# Substitutions in a minibinder against a Cocleimonas HPt protein

The target was a histidine-containing phosphotransfer (HPt) domain-containing protein from Cocleimonas.

Target sequence: MKDINFNKSEFFSLAESMDEVFPELVTVFFQETESSIDNMKNHIENKGWESVKDIGHSLKSSSRTFGAIGLSDISFQIEKFESNDEKEIDQLFQDFVSEYEAVKQLILTLQSESN

Starting binder sequence: MTKEEKKEEFKKQYLEAKELLEKRGDPLLILIADRMYESYLKHPGKRRRFKLVYDDKVVIDIEFN

The two are predicted to dock like this:
């Protein structure tokens, strides 16, 4: 079981502020993050480094908002990576995908426990 | 800070955050900000905190007791 840096207090605070629309917001977060993963993969393949960094910038804030601190930290590294280091960005991309899968599973667990 | 002053402060934070987020083209954060403000308008007496972070800075942070 992967141990991730996730702030449950901030996640539930967001849920409280959003009230009955929170499940929809979580769904949108999953959809947008997965779309960003696909887009980032394509940009890496095409060496669109500025687009890769722009996606990292956006994911940093959305991940942080949901309490996903570790995911946000990886997003920040993607935003700031050195464009001439293709091994670095490939590793950061794989780290992001792995962390996201853990974050998604944790959020689904937290929602099922809220009944 | 009075209830009216908090109301005006939240509106200021929301409008400033929205302007920044629209300039950056961040649709998920825009949705979150809009939902926060809409939720407040629907239930202005509800005790809760609204907090939104963008670019490592707190752009909305207000609590209604």
């Amino acid at each position: 079981m992967k141990d991730i840096n996730f702030n449950k207090s901030e996640f539930f605070s967001l849920a409280e502020s959003m009230d009955e629309v929170f499940p929809e917001l979580v769904t949108v977060f999953f959809q947008e993050t997965e779309s960003s993963i696909d887009n980032m993969k394509n940009h890496i393949e095409n060496k669109g480094w500025e687009s890769v960094k722009d996606i990292g910038h956006s994911l940093k804030s959305s991940s942080r908002t949901f309490g996903a601190i570790g995911l946000s930290d990886i997003s920040f590294q993607i935003e700031k990576f050195e464009s001439n280091d293709e091994k670095e960005i490939d590793q950061l991309f794989q780290d992001f995908v792995s962390e996201y899968e853990a974050v998604k599973q944790l959020i689904l667990t937290l929602q099922s426990e809220s009944n | 800070m009075t209830k009216e002053e908090k109301k005006e402060e939240f509106k200021k934070q929301y409008l400033e955050a929205k302007e920044l987020l629209e300039k950056r083209g961040d649709p998920l954060l825009i949705l979150i900000a809009d939902r926060m403000y809409e939720s407040y308008l629907k239930h202005p007496g509800k005790r809760r905190r609204f907090k939104l972070v963008y670019d490592d800075k707190v752009v909305i942070d207000i609590e209604f007791n």

All structures, and all gains or losses in binding, were computed rather than measured.

Mutant 1. Ser39Val, in the binder's second helix, replaced a serine that hydrogen-bonded to the backbone of target Ser17. Predicted affinity was higher, and this mutant became the parent. Val39 packed against target Val21, while binder Asp56 lost its salt bridge to target Lys60. A small nonpolar group probably suited this spot better than a hydroxyl.

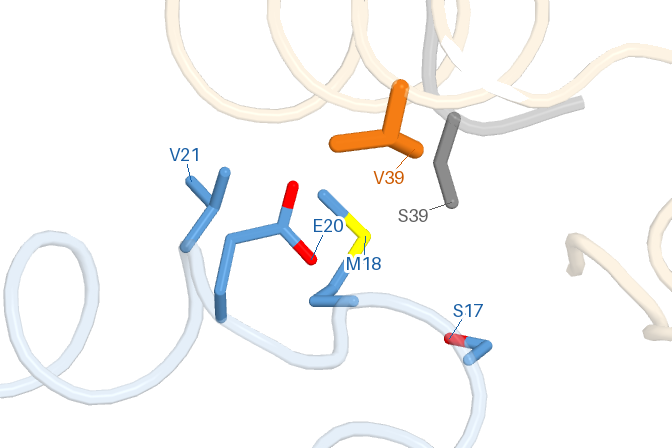
Ser39Val near target Ser17, Met18, Glu20 and Val21, with the old side chain gray, the new one orange and target residues blue. Dashes in these pictures mark polar contacts in a single prediction; the discussion ignores those that don't recur across predictions.

Mutant 2. Asp26Asn altered a binder loop residue that grazed target Ser58. The mutant ranked higher and was carried forward. Asn26 only brushed target Ser58 and Ser62, so contacts explained little; a neutral amide may have been easier to shield from water than a carboxylate.

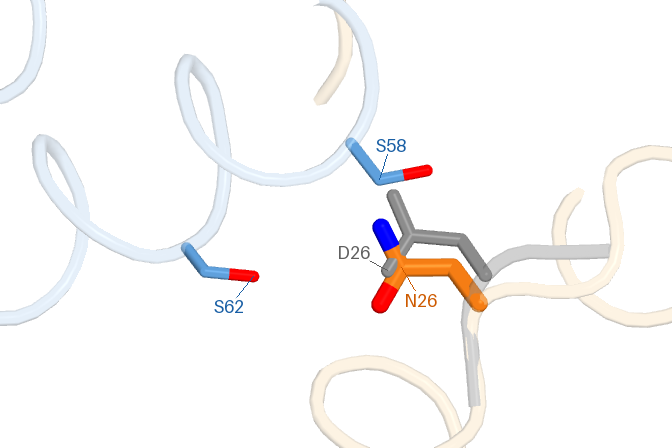
Asp26Asn beside target Ser58 and Ser62.

Mutant 3. Arg24Glu reversed a charge in the first helix, at a position in marginal contact with target His57. Predicted affinity was essentially unchanged, and the parent was kept. Glu24 made the same faint contact, suggesting that charge mattered little here.

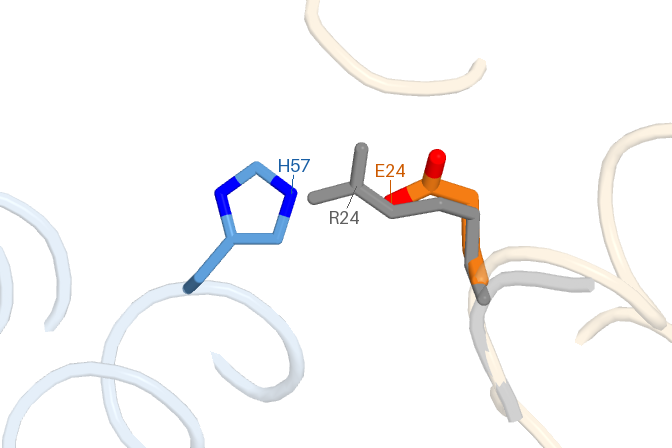
Arg24Glu near target His57.

Mutant 4. Leu29Ala+Arg49Gln+Val53Arg changed a second-helix leucine that rested on target Ser61 and Ser62, and two first-strand residues that skimmed target Ser17 (Arg49) or Ser61 and Thr65 (Val53). It ranked far lower than the parent. Gln49 and Arg53 formed backbone hydrogen bonds to target Ser17 and Ser61, respectively, but Ala29 made no stable contact, and binder Tyr54 lost its hold on target His57 and Ser61. Lost packing was a plausible cause, though no substitution was isolated.

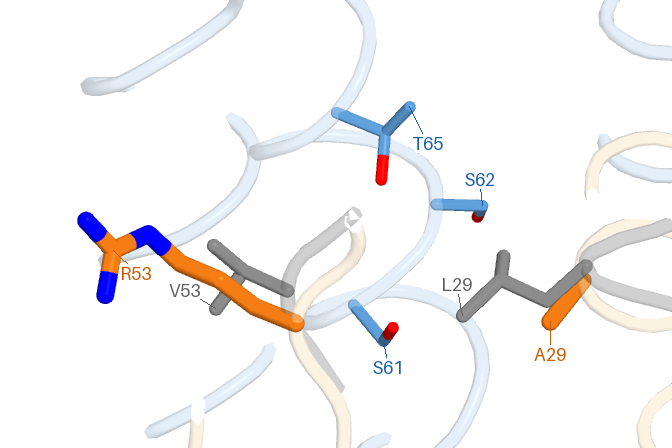
Leu29Ala and Val53Arg with target Ser61, Ser62 and Thr65.

Mutant 5. Leu28Ala+Ile32Leu+Tyr54Phe involved two second-helix residues, Leu28 against target Val28 and Phe29, and Ile32 against target Leu25 and Phe66. Tyr54, in the first strand, hydrogen-bonded to target His57 and lay on Ser61. The combination was expected to reduce affinity and was dropped. Ala28 packed on target Glu32 instead, Leu32 met target Met18 and Leu25, and Phe54, lacking the hydroxyl, kept only slight contact. Poorer hydrophobic filling and the missing hydrogen bond could each have contributed.

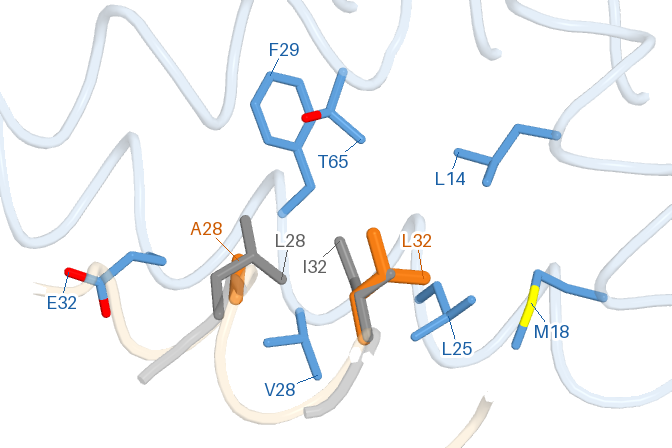
Leu28Ala and Ile32Leu among target Met18, Leu25, Val28, Phe29 and Glu32.

Mutant 6. Leu29His+His43Asn+Arg49Tyr replaced the leucine on target Ser61 and Ser62, a loop histidine at the fringe of target Asp19 and Glu20, and the arginine grazing target Ser17. Predicted affinity was lower, so the parent stood. His29 retained the packing and hydrogen-bonded to target Thr65, Asn43 had no lasting contact, and Tyr49 stayed peripheral. Binder Tyr54 lost its hydrogen bond to target His57, and binder Asp55 its packing there, which may have outweighed the new bond.

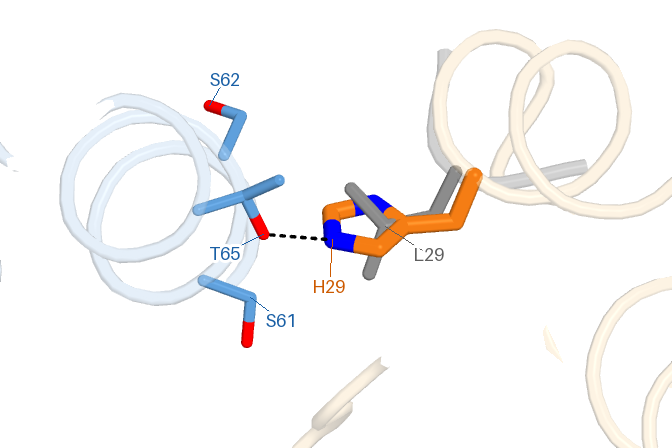
Leu29His with target Ser61, Ser62 and Thr65.

Mutant 7. Ile30Val+Ile32Val+Lys57Val shortened the isoleucine that met target Leu25 and Phe66, and changed Ile30 (second helix) and Lys57 (second strand), neither in steady contact with the target. The set was expected to enhance affinity and became the new parent. Val32 still packed on target Leu25, while Val30 and Val57 remained off the interface. Binder Leu28 reached target Phe66, Leu29 traded target Ser62 for Thr65, and Asn26 hydrogen-bonded to the backbone of target Ser58. A smaller residue 32 may have let the helix seat better, but the other two substitutions could also have helped.

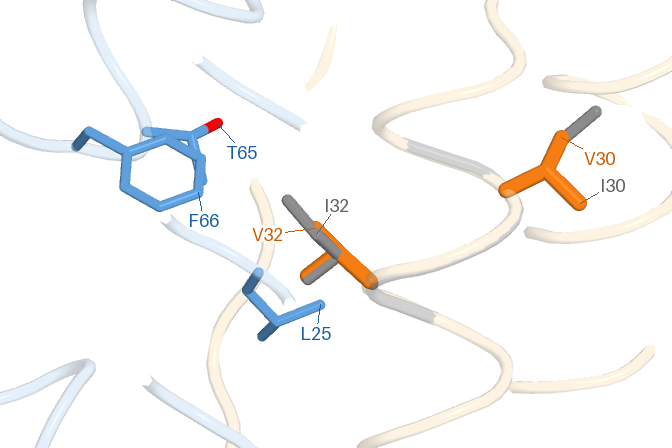
Ile30Val and Ile32Val, with target Leu25, Thr65 and Phe66.

Mutant 8. Asp55Asn neutralized a loop residue that formed a salt bridge with target Lys60, packed on target His57 and made a backbone hydrogen bond to target Ser61. The mutant ranked level with the parent and was not adopted. Asn55 hydrogen-bonded to the lysine and preserved the other contacts, so the charge appeared dispensable.

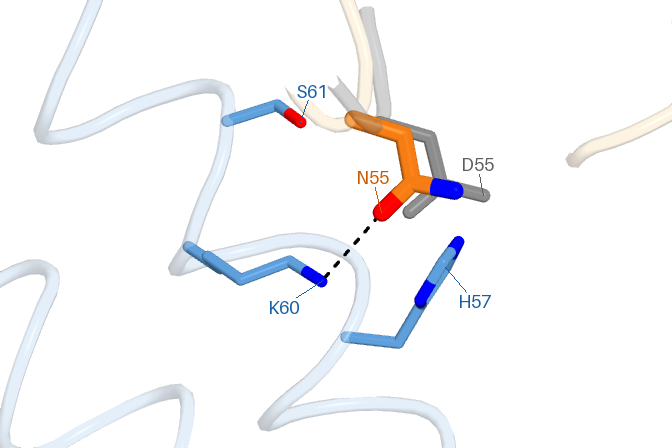
Asp55Asn with target His57, Lys60 and Ser61.

Mutant 9. Leu28Gly+His43Arg+Asp55Asn combined that same amide substitution with removal of the leucine on target Val28, Phe29 and Phe66, and replacement of His43, by then hydrogen-bonded to target Glu20. Predicted affinity was much lower. Gly28 merely grazed target Glu32, Arg43 formed a salt bridge with target Asp19, and Asn55 kept its hydrogen bonds but left target His57. Since Asp55Asn alone was tolerated, the likeliest cause was glycine, which vacated the hydrophobic patch and favors helices poorly, although Arg43 was not ruled out.

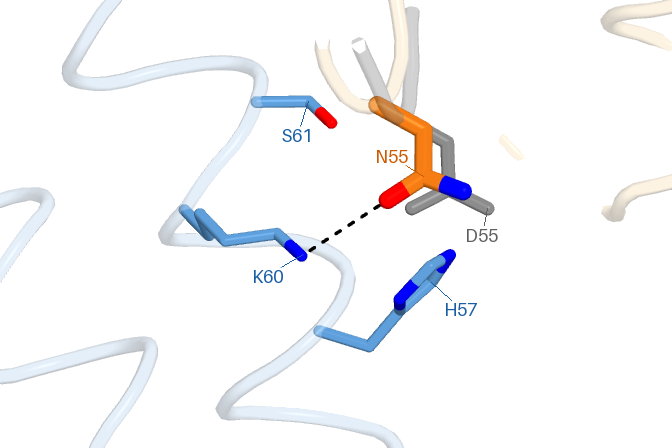
Asp55Asn, as part of the triple mutant, near target His57, Lys60 and Ser61.

Mutant 10. Asn26His+His43Leu+Asp55Ala replaced three polar loop residues, bonded respectively to the backbone of target Ser58, to target Glu20, and to target Lys60 and Ser61. It ranked well below the parent. His26 added contacts with target Ser58 and Ser62, but Leu43 only brushed target Asp19, and Ala55 kept just its backbone bond. Binder Tyr54 also lost its bond to target His57. The polar losses may have dominated, or His26 may have crowded its neighbors.

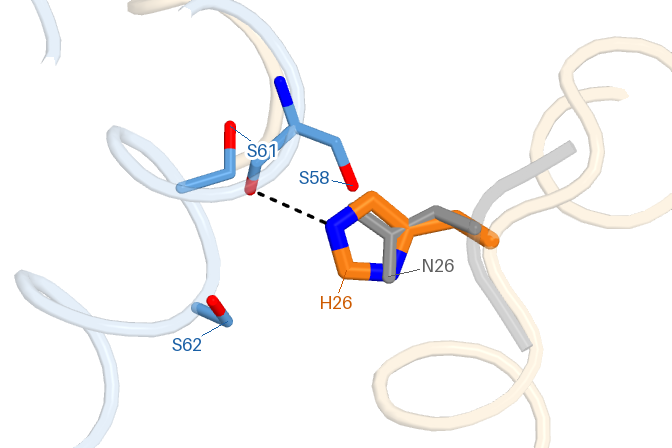
Asn26His with target Ser58, Ser61 and Ser62.

Mutant 11. Val32Tyr put an aromatic ring in place of the valine on target Leu25. This was expected to reduce affinity sharply. Tyr32 touched target Leu25, Thr65 and Phe66, but binder Leu28, Leu29 and Leu31 lost their packing on target Phe66, Thr65 and Leu25, respectively. The ring was probably too large and displaced the surrounding leucines.

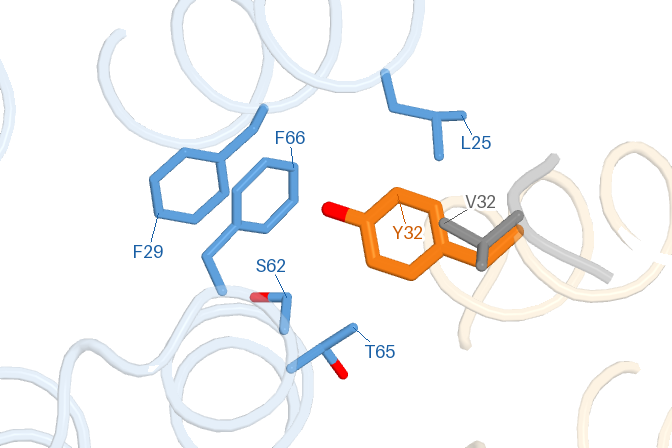
Val32Tyr among target Leu25, Phe29, Ser62, Thr65 and Phe66.

Mutant 12. Arg48His replaced a first-strand arginine that packed on target Ser17, hydrogen-bonded to its backbone and formed a salt bridge with target Asp19. Predicted affinity was about the same, and the parent was retained. His48 made no persistent contact, implying that these interactions, probably exposed to water, added little net benefit.

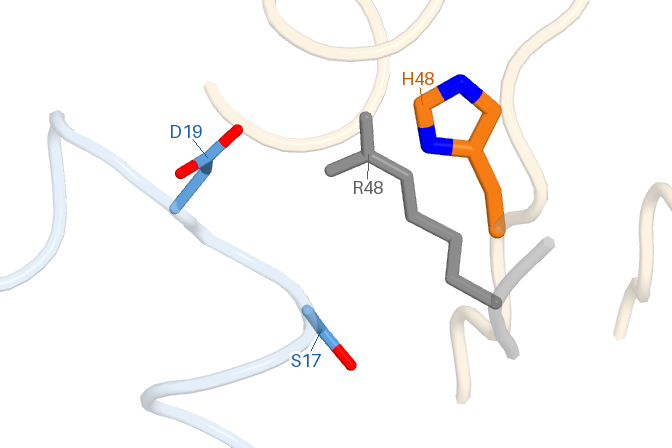
Arg48His near target Ser17 and Asp19.

Mutant 13. Val53Pro changed the strand residue lying loosely beside target Ser61 and Thr65. The mutant ranked far lower. Pro53 packed on target Thr65, but binder Asn26, Leu28 and Tyr54 lost contacts with target Ser58, Phe66 and His57, respectively. Proline has a constrained backbone and no amide hydrogen, and may have distorted the strand.

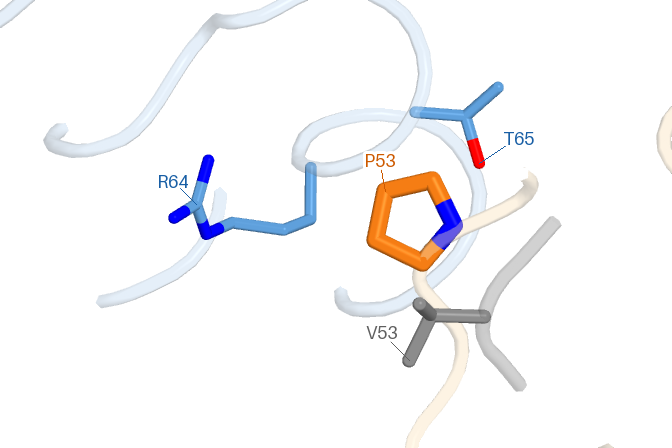
Val53Pro beside target Arg64 and Thr65.

Mutant 14. Leu28Glu introduced a charge where leucine met target Val28, Phe29 and Phe66. Lower affinity was predicted. Glu28 lay against target Phe29 and Glu32, and binder Asn26 lost its bond to target Ser58. A carboxylate was presumably ill suited to a nonpolar patch bordered by another acid.

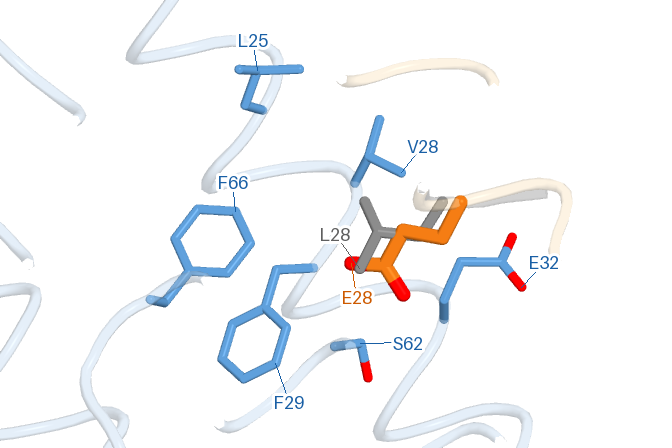
Leu28Glu among target Leu25, Val28, Phe29, Glu32 and Phe66.

Mutant 15. Leu29Val shortened the side chain spanning target Ser61 and Thr65. The substitution was expected to reduce affinity greatly. Val29 reached only the serine, and binder Asp55 lost its contacts with target His57 and Ser61. Together with the alanine and histidine mutants, this suggested that leucine's particular length and shape fitted the site.

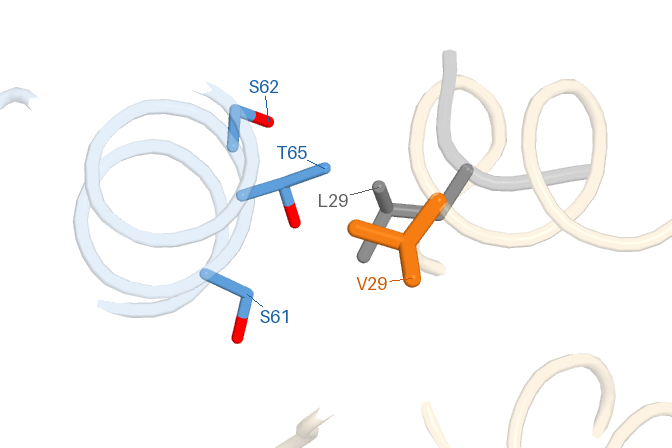
Leu29Val with target Ser61, Ser62 and Thr65.

Mutant 16. Val39Tyr enlarged a residue that, in this parent, lightly touched target Ser17 through Glu20. It ranked much lower. Tyr39 packed on target Asp19 and hydrogen-bonded to it, while binder Lys46 and Phe50 lost their packing on target Asp19 and Ser17, respectively. The position appeared to have room for a small hydrophobic group but not a ring.

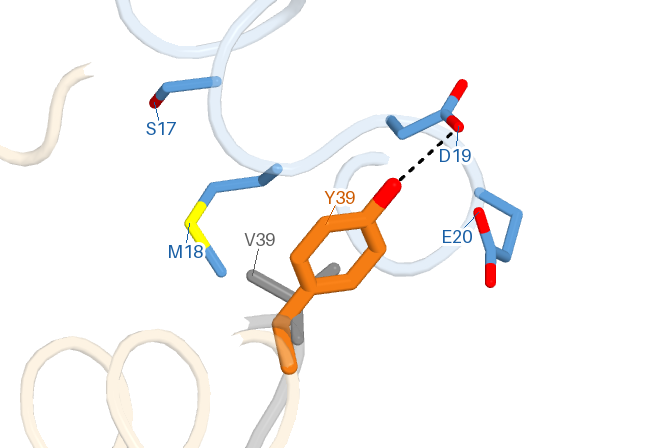
Val39Tyr with target Ser17, Met18, Asp19 and Glu20.

The best design was mutant 7, carrying Asp26Asn+Ile30Val+Ile32Val+Ser39Val+Lys57Val. It ranked far higher than the starting binder, and its interface was predicted with confidence.

Final binder sequence: MTKEEKKEEFKKQYLEAKELLEKRGNPLLVLVADRMYEVYLKHPGKRRRFKLVYDDVVVIDIEFN

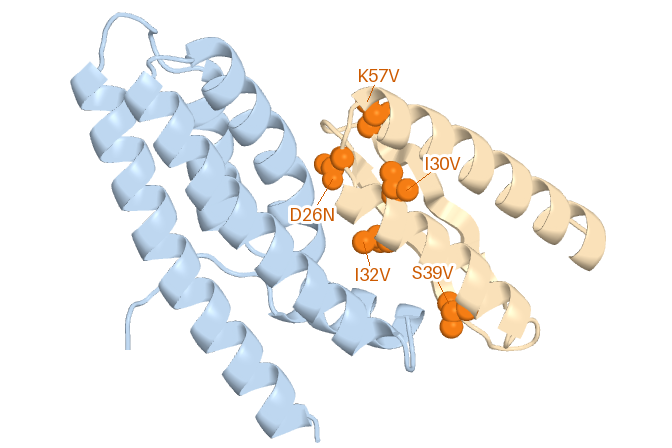
The final complex, with the target pale blue, the binder pale orange and side chains that differ from the start as orange spheres.

Overall, the predictions favored a closely fitted hydrophobic face on the binder's second helix. Leucine was preferred at position 28, against target Val28, Phe29 and Phe66, and at position 29, across target Ser61 and Thr65. Compact valines suited position 32, on target Leu25, and position 39. Binder Leu31, Arg35 and Met36 completed this face but were never varied.

Around it, the predictions favored neutral Asn26 near target Ser58, and were consistent with keeping Tyr54 bonded to target His57 and a polar residue at 55 facing target Lys60. Binder Lys42, His43 and Lys46 met the acidic target Asp19 and Glu20, though their value was not isolated, and the charges at binder positions 24, 48 and 55 were individually dispensable. The predictions disfavored tyrosine at 32 or 39, small or acidic residues at 28, shorter residues at 29 and proline at 53. Added hydrogen bonds repeatedly failed to offset disturbed packing in the models.